# Fitting an antibody to a Saccharopolyspora DUF2188 protein

A surface that mixes charged and nonpolar side chains poses a chemical problem: covering the nonpolar groups also strips water from nearby charges, which then need new partners. Here an antibody Fv meets such a surface on a DUF2188 domain-containing protein from Saccharopolyspora.

Target: MSVLHVVPAERIGDGWKVVGADAAERRVPCQADAVEDACLELRYEGGEVVIHDLRGRVRDKRTVRPG

Starting antibody: VH: QVQLQESGPGLVKPSETLSLTCTVSGGSTIRSLLEVGWIRQPPGKGLEWIGSIDFFLYTDYNPSLKSRVTISVDTSKNQFSLKMNSMTAADTAVYYCARNHLARIPGSLFGVDVWIDYWGQGTLVTVSS VL: QSALTQPPSVSGAPGQRVAISCTGSSANIGAGNAAHWYQQLPRTAPKLLIYGNNKRASGVPDRFSGSQSGTSASLVITGLQPEDEADYFCQSEDDSTDSTVFGTGTKVTVL

Modelled complex:
Amino acid sequence: MSVLHVVPAERIGDGWKVVGADAAERRVPCQADAVEDACLELRYEGGEVVIHDLRGRVRDKRTVRPG
Amino acid sequence: QVQLQESGPGLVKPSETLSLTCTVSGGSTIRSLLEVGWIRQPPGKGLEWIGSIDFFLYTDYNPSLKSRVTISVDTSKNQFSLKMNSMTAADTAVYYCARNHLARIPGSLFGVDVWIDYWGQGTLVTVSS
Amino acid sequence: QSALTQPPSVSGAPGQRVAISCTGSSANIGAGNAAHWYQQLPRTAPKLLIYGNNKRASGVPDRFSGSQSGTSASLVITGLQPEDEADYFCQSEDDSTDSTVFGTGTKVTVL
Repeated sequence: MSVLHVVPAERIGDGWKVVGADAAERRVPCQADAVEDACLELRYEGGEVVIHDLRGRVRDKRTVRPG
Repeated sequence: QVQLQESGPGLVKPSETLSLTCTVSGGSTIRSLLEVGWIRQPPGKGLEWIGSIDFFLYTDYNPSLKSRVTISVDTSKNQFSLKMNSMTAADTAVYYCARNHLARIPGSLFGVDVWIDYWGQGTLVTVSS
Repeated sequence: QSALTQPPSVSGAPGQRVAISCTGSSANIGAGNAAHWYQQLPRTAPKLLIYGNNKRASGVPDRFSGSQSGTSASLVITGLQPEDEADYFCQSEDDSTDSTVFGTGTKVTVL
């Protein structure tokens, strides 16, 4: 099962990015868009999107079904 | 320069609720601070973290206080607040509002370092009959 | 409660070197979370002194330095001055409680 993480950008406050085993660096200004991008990346194989807050702590998880 | 100013009552009766407000000024907005919080210090004692709230309204609280603490933000007034229920004499302390600086830990996939770069002046809250 | 341990007091004569330890655990400093240091002069709010283990805040003299090793951190003051007499607190993040934790505090006395 693939796992992607939505985390703050390297400079906290400068947006959000998706990280994981195959993650290309994609920085977007909005956390919701980063979550959407992560879900889209998992659309075929499925997996889990783990959502972090500004402190890097896990706040939410989403399961993406293969599809 | 970021300025933080506590306001609220200096005296609270036992069992009542403390309500403190911190006003952000000096050209900064609460949104631009990213994360703020509250710290207290009983007279002659050390510092105790109460909790924090970030721009997305996620909160973290000291586990020993969590059941009776609420931190909130009022962006229209550029203020954040602390409410603490069921006050006792043990809660007598100087209360500080604070701004947290957050930085990614180099080489860490998820780690974020947090320190306090701005402190309010503090306000003494005494719990007495 | 869960706190970083510091000696209650240290003392030195003007010009001497003093060191303050900050002992944490595998859940905080030992987890890779940095130690930060605050100076509290009498009857004032704390102010940031050292952040990220070893970086000085703006305006802090270079006689203040910090380091970290294992689960512990250290603040060193060289060339001790009378105005350095204050309380010093370390701080880190604790991954086991998802909390900010402070050290127990150290009073520095200048003899």

All structures and outcomes are computed predictions, untested by experiment. Each design is compared with the parent, the best design so far. Numbering is sequential along each chain.

## Heavy-chain V112A

This substitution shortens a CDR-H3 valine whose contacts are unknown, because the starting antibody cannot be placed reliably on the target. Carrying V112A, the antibody is predicted to bind much like the parent, which stays. A112 rests against target R55 and shares a backbone-to-backbone hydrogen bond with it, without evident benefit.

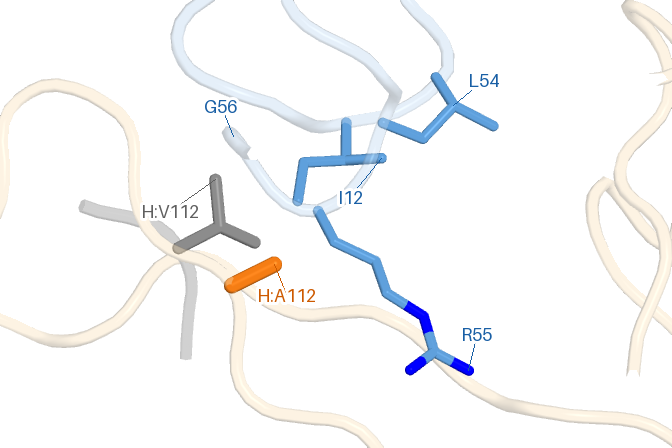
Heavy-chain V112A, with the old side chain gray, the new one orange, and target I12, L54, R55 and G56 blue. The close-ups each come from a single predicted structure, whose polar contacts are dashed; some don't hold up in repeat predictions, and the text doesn't count them.

## Heavy-chain D54N and F56V

These substitutions remove a charge and an aromatic ring from CDR-H2, neither with known partners. The pair leaves predicted affinity about the same and is set aside. The binding orientation remains uncertain.

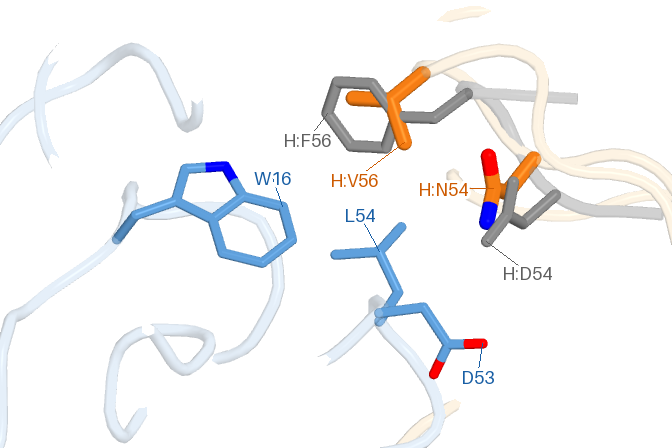
Heavy-chain D54N and F56V with target W16, D53 and L54.

## Heavy-chain D54L

The same aspartate becomes a nonpolar leucine. D54L is expected to weaken the complex and is dropped. No dependable contacts are available to explain the loss.

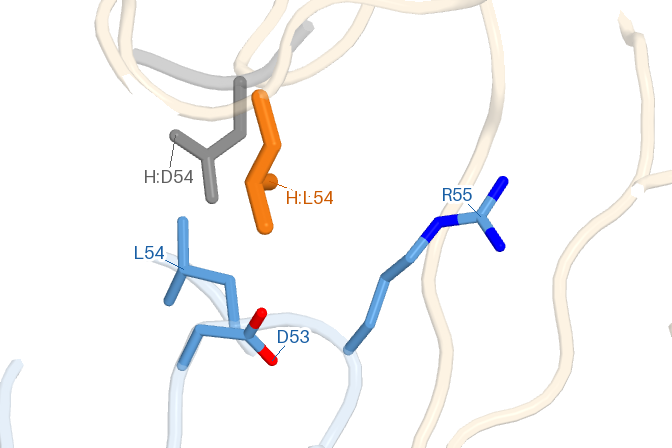
Heavy-chain D54L with target D53, L54 and R55.

## Light-chain E93S

A CDR-L3 glutamate, its partners undefined, becomes a small, neutral serine. In modelled affinity, this design is probably indistinguishable from the parent, which stays. Its placement is still unresolved.

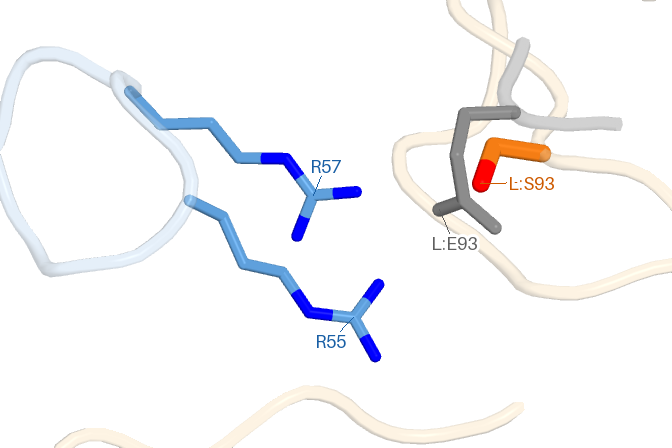
Light-chain E93S with target R55 and R57.

## Heavy-chain T59Q and light-chain E93W

Larger residues replace a CDR-H2 threonine and the same glutamate, both without established contacts. With these substitutions, the antibody is predicted to bind about as well as the parent. It again finds no reliable orientation, and neither is kept.

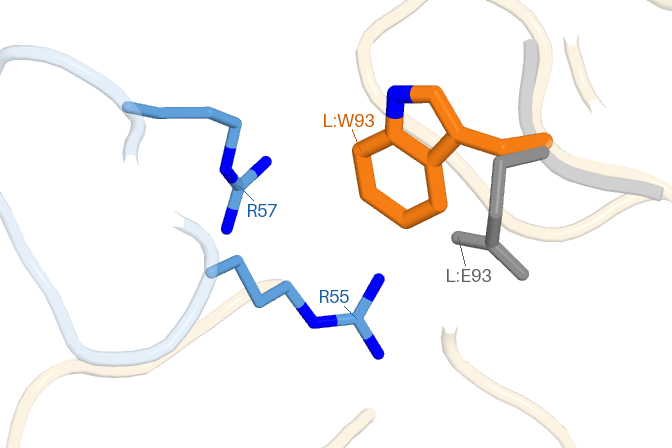
Light-chain E93W with target R55 and R57, the old antibody laid onto the new pose.

## Heavy-chain F56N

A small polar amide replaces the CDR-H2 phenylalanine, whose partners are unknown. F56N greatly boosts predicted affinity, and this design becomes the parent. The antibody now takes a defined position, with N56 against Q31 in the target's helix. An amide plausibly suits this polar neighbor better than phenylalanine or valine does.

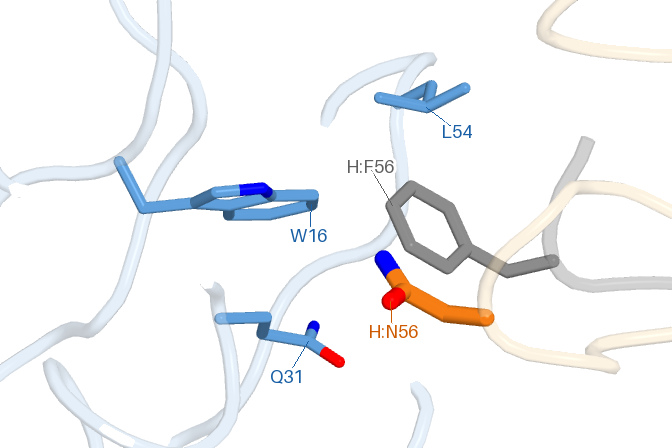
Heavy-chain F56N with target W16, Q31 and L54.

## Heavy-chain N56S and V114I

In the parent, N56 touches target Q31, and V114 in CDR-H3 touches target R55. Substituting serine and isoleucine is expected to weaken the complex, so the parent stays.

I114 still meets target R55, but S56 only grazes target W16. Heavy-chain Y58 loses its packing against target Q31, and heavy-chain D54 approaches the like-charged target D53. These shifts may outweigh a new backbone hydrogen bond between light-chain D98 and target R57.

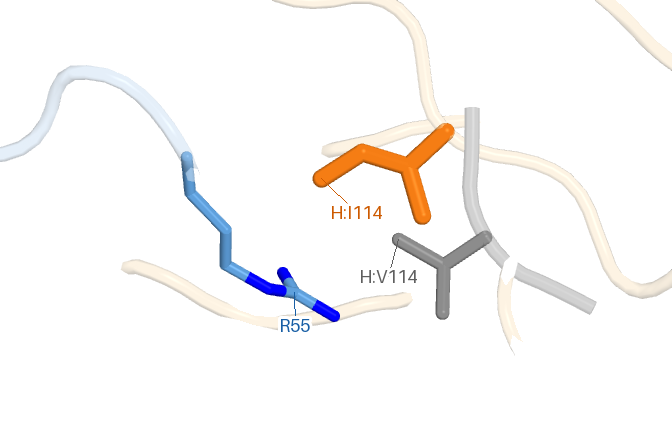
Heavy-chain V114I with target R55.

## Heavy-chain N56D and Y58H

Both original CDR-H2 residues touch target Q31; Y58 also hydrogen-bonds to it and lies against target D53 and R59. With aspartate and histidine, the modelled complex is looser than the parent's, and the pair is dropped.

D56 merely brushes target W16, as H58 does target Q31 and D53. The light-chain D98 bond appears again, but heavy-chain T59 loses its backbone hydrogen bond to target R59. Poorer seating of CDR-H2 is a likely cause.

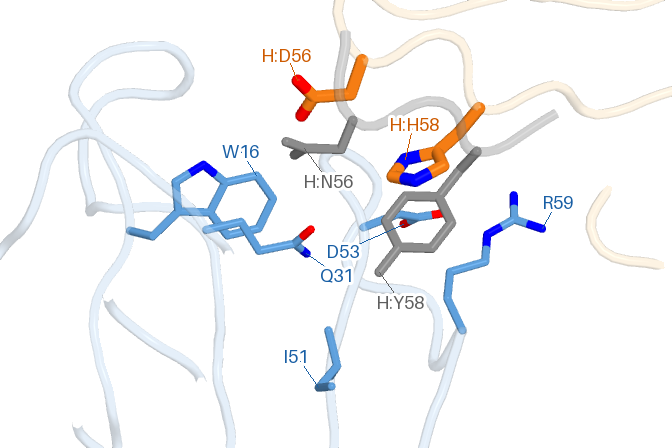
Heavy-chain N56D and Y58H with target W16, Q31, D53 and R59.

## Heavy-chain N56A and Y58L

The same two partners of target Q31 now become nonpolar. Carrying this pair, the antibody is predicted to bind more weakly than the parent, which stays.

A56 has no stable contact, and L58 reaches target D53 and R59 but not Q31. The heavy-chain T59 bond is lost, and heavy-chain R104 nears the positive target K17. The light-chain D98 bond and new packing of heavy-chain V112 against target I12 apparently cannot compensate.

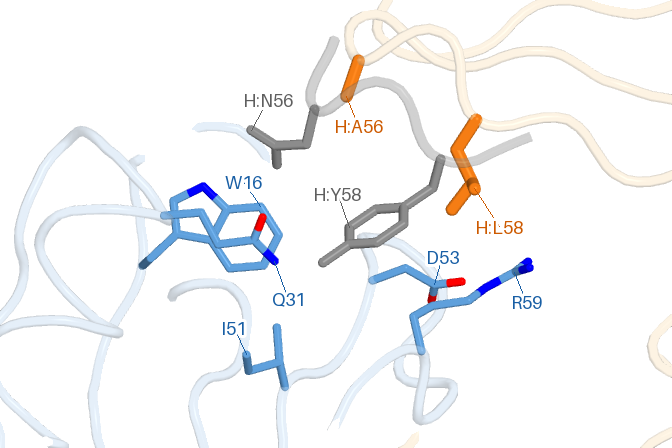
Heavy-chain N56A and Y58L with target W16, Q31, D53 and R59.

## Heavy-chain E35Q and N56F

This design neutralizes E35, the CDR-H1 salt-bridge partner of target R55, and restores phenylalanine where N56 touches target Q31. The pair severely compromises predicted affinity and is discarded.

Q35 hydrogen-bonds to target R55 without pairing its charge. F56 lies against target W16 and L54, while heavy-chain Y58 leaves target Q31 and heavy-chain F55 leaves target L54. The earlier F56N result implicates the ring, though the lost salt bridge may contribute.

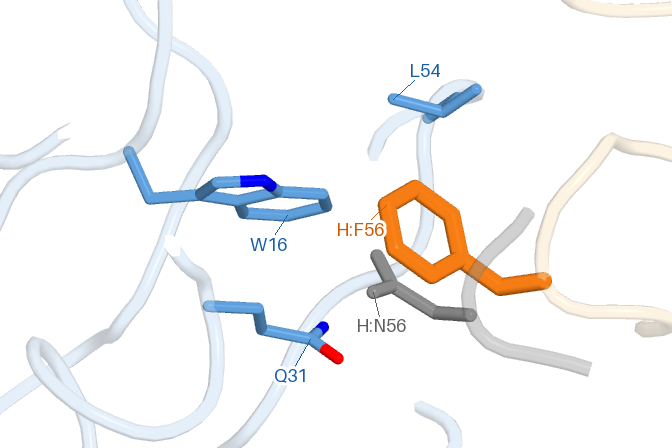
Heavy-chain N56F with target W16, Q31 and L54.

## Heavy-chain F55S and R104K

F55 in CDR-H2 rests on target L54, and R104 in CDR-H3 hydrogen-bonds to the backbone of target A9. Substituting serine and lysine is expected to strengthen the complex, and both are carried forward.

S55 scarcely reaches target L54. K104 bonds to the backbone of target P8 and lies along P8, E10 and I12, while heavy-chain V112 also gains contact with target I12. This closer CDR-H3 fit may offset lost packing between heavy-chain Y58 and target Q31, along with like charges brought together (heavy-chain K104 with target K17, heavy-chain D54 with target D53). Neither substitution is tested alone.

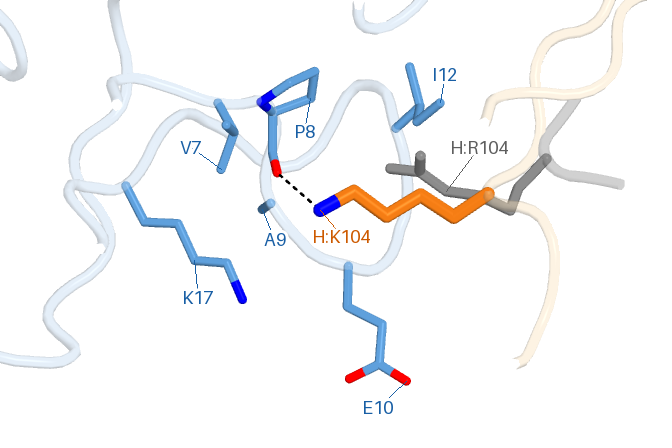
Heavy-chain R104K with target P8, A9, E10, I12 and K17.

## Heavy-chain L102K and V112D

Charges replace two nonpolar CDR-H3 residues that touch target I12 and R55, with L102 also covering target L54. Predicted binding is far looser than the parent's, and the pair is rejected. The antibody no longer has a reliable placement, perhaps because burying charges against this patch costs too much hydration.

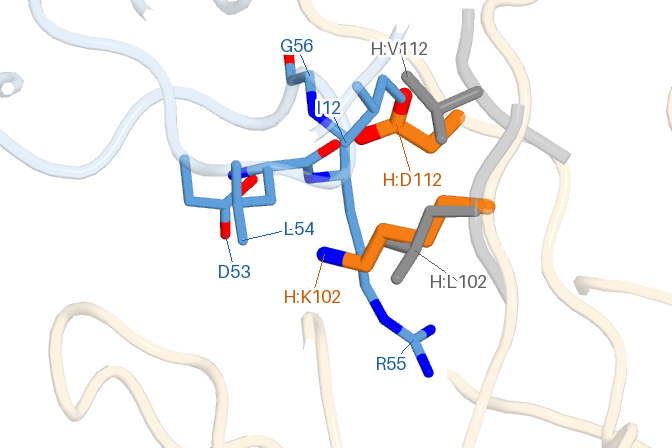
Heavy-chain L102K and V112D laid onto the parent's pose, with target I12, L54 and R55.

## Heavy-chain E35D and A103E

E35 forms a salt bridge with target R55, while A103 in CDR-H3 grazes target I12. Carrying aspartate and glutamate here, the antibody is predicted to bind more strongly and becomes the parent.

D35 keeps the bridge, and E103 remains peripheral. Heavy-chain S52 gains a hydrogen bond to target R55, and light-chain E93 a salt bridge with target R57. The shorter acid may let this loop settle among more partners, although the two substitutions' effects cannot be separated.

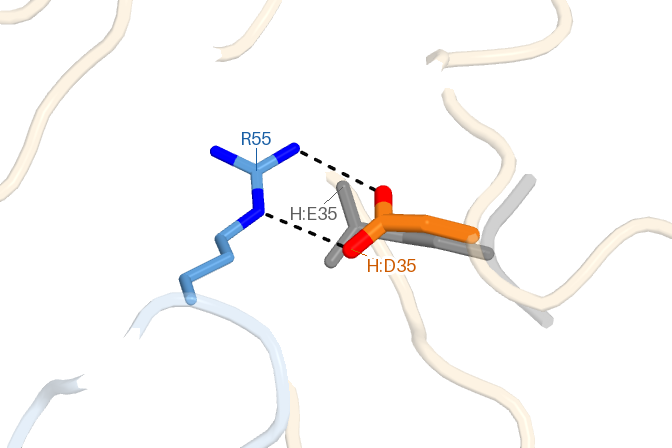
Heavy-chain E35D with target R55.

## Heavy-chain N56Q and L102M

N56 now only skims target W16 and Q31, while L102 contacts target I12, L54 and R55. Lengthening both side chains compromises predicted affinity, so the parent stays. Q56 leans on target W16, and M102 keeps target I12 and L54 but loses R55. Shape may therefore matter even when chemical character is preserved.

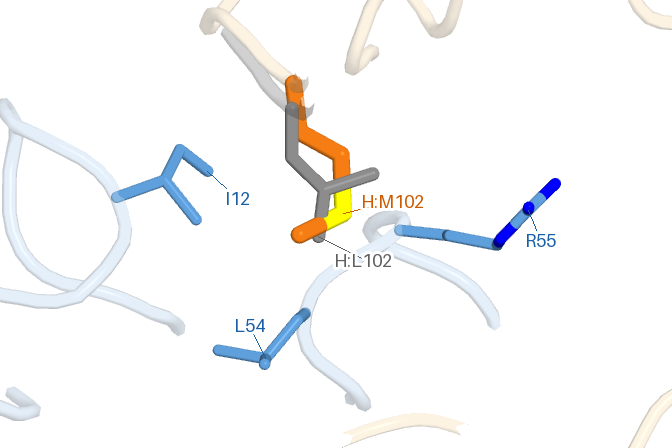
Heavy-chain L102M with target I12, L54 and R55.

## Heavy-chain S52D and F110S

S52 in CDR-H2 hydrogen-bonds to target R55, and F110 in CDR-H3 covers target strand residues H5, V7 and H52. Substituting aspartate and serine is expected to weaken the complex, and neither is kept. D52 gains a salt bridge with target R55, but S110 touches only target G56. The lost aromatic packing probably outweighs the added charge pair.

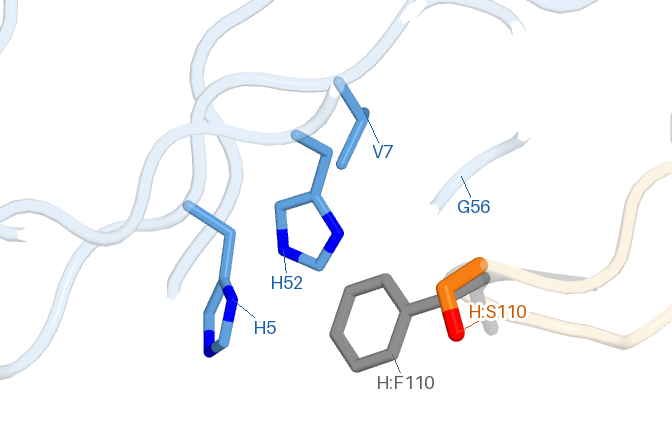
Heavy-chain F110S with target H5, V7, H52 and G56.

## Heavy-chain E35D, F55S, F56N, A103E and R104K together

The best design carries these five substitutions and is predicted to bind far better than the starting antibody.

Final antibody: VH: QVQLQESGPGLVKPSETLSLTCTVSGGSTIRSLLDVGWIRQPPGKGLEWIGSIDSNLYTDYNPSLKSRVTISVDTSKNQFSLKMNSMTAADTAVYYCARNHLEKIPGSLFGVDVWIDYWGQGTLVTVSS VL: QSALTQPPSVSGAPGQRVAISCTGSSANIGAGNAAHWYQQLPRTAPKLLIYGNNKRASGVPDRFSGSQSGTSASLVITGLQPEDEADYFCQSEDDSTDSTVFGTGTKVTVL

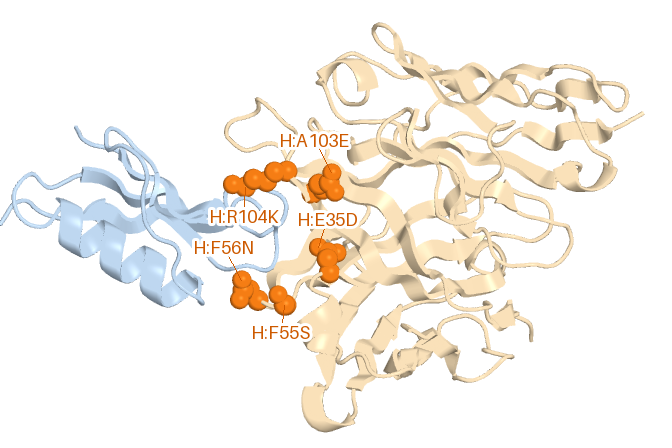
The final complex, with the target pale blue, the antibody pale orange and the substituted side chains as orange spheres.

The predictions favor acidic partners for the target's arginines: heavy-chain D35 for R55, light-chain E93 for R55 and R57, light-chain D98 for R57, and heavy-chain D60 for R57 and R59. They also favor nonpolar CDR-H3 side chains, with heavy-chain L102, V112 and V114 over the patch formed by target I12, L54 and R55, and heavy-chain F110 over the strands. Near target Q31, the preferred heavy-chain residues are asparagine at 56 and tyrosine at 58, while lysine at 104 lies along the target's P8–I12 stretch.

The clearest thing to avoid is phenylalanine at heavy-chain 56. Paired substitutions also argue against charging heavy-chain 102 and 112, neutralizing 35, or replacing the rings at 58 and 110. In these predictions, the target wants its arginines paired and its nonpolar surface covered at the same time.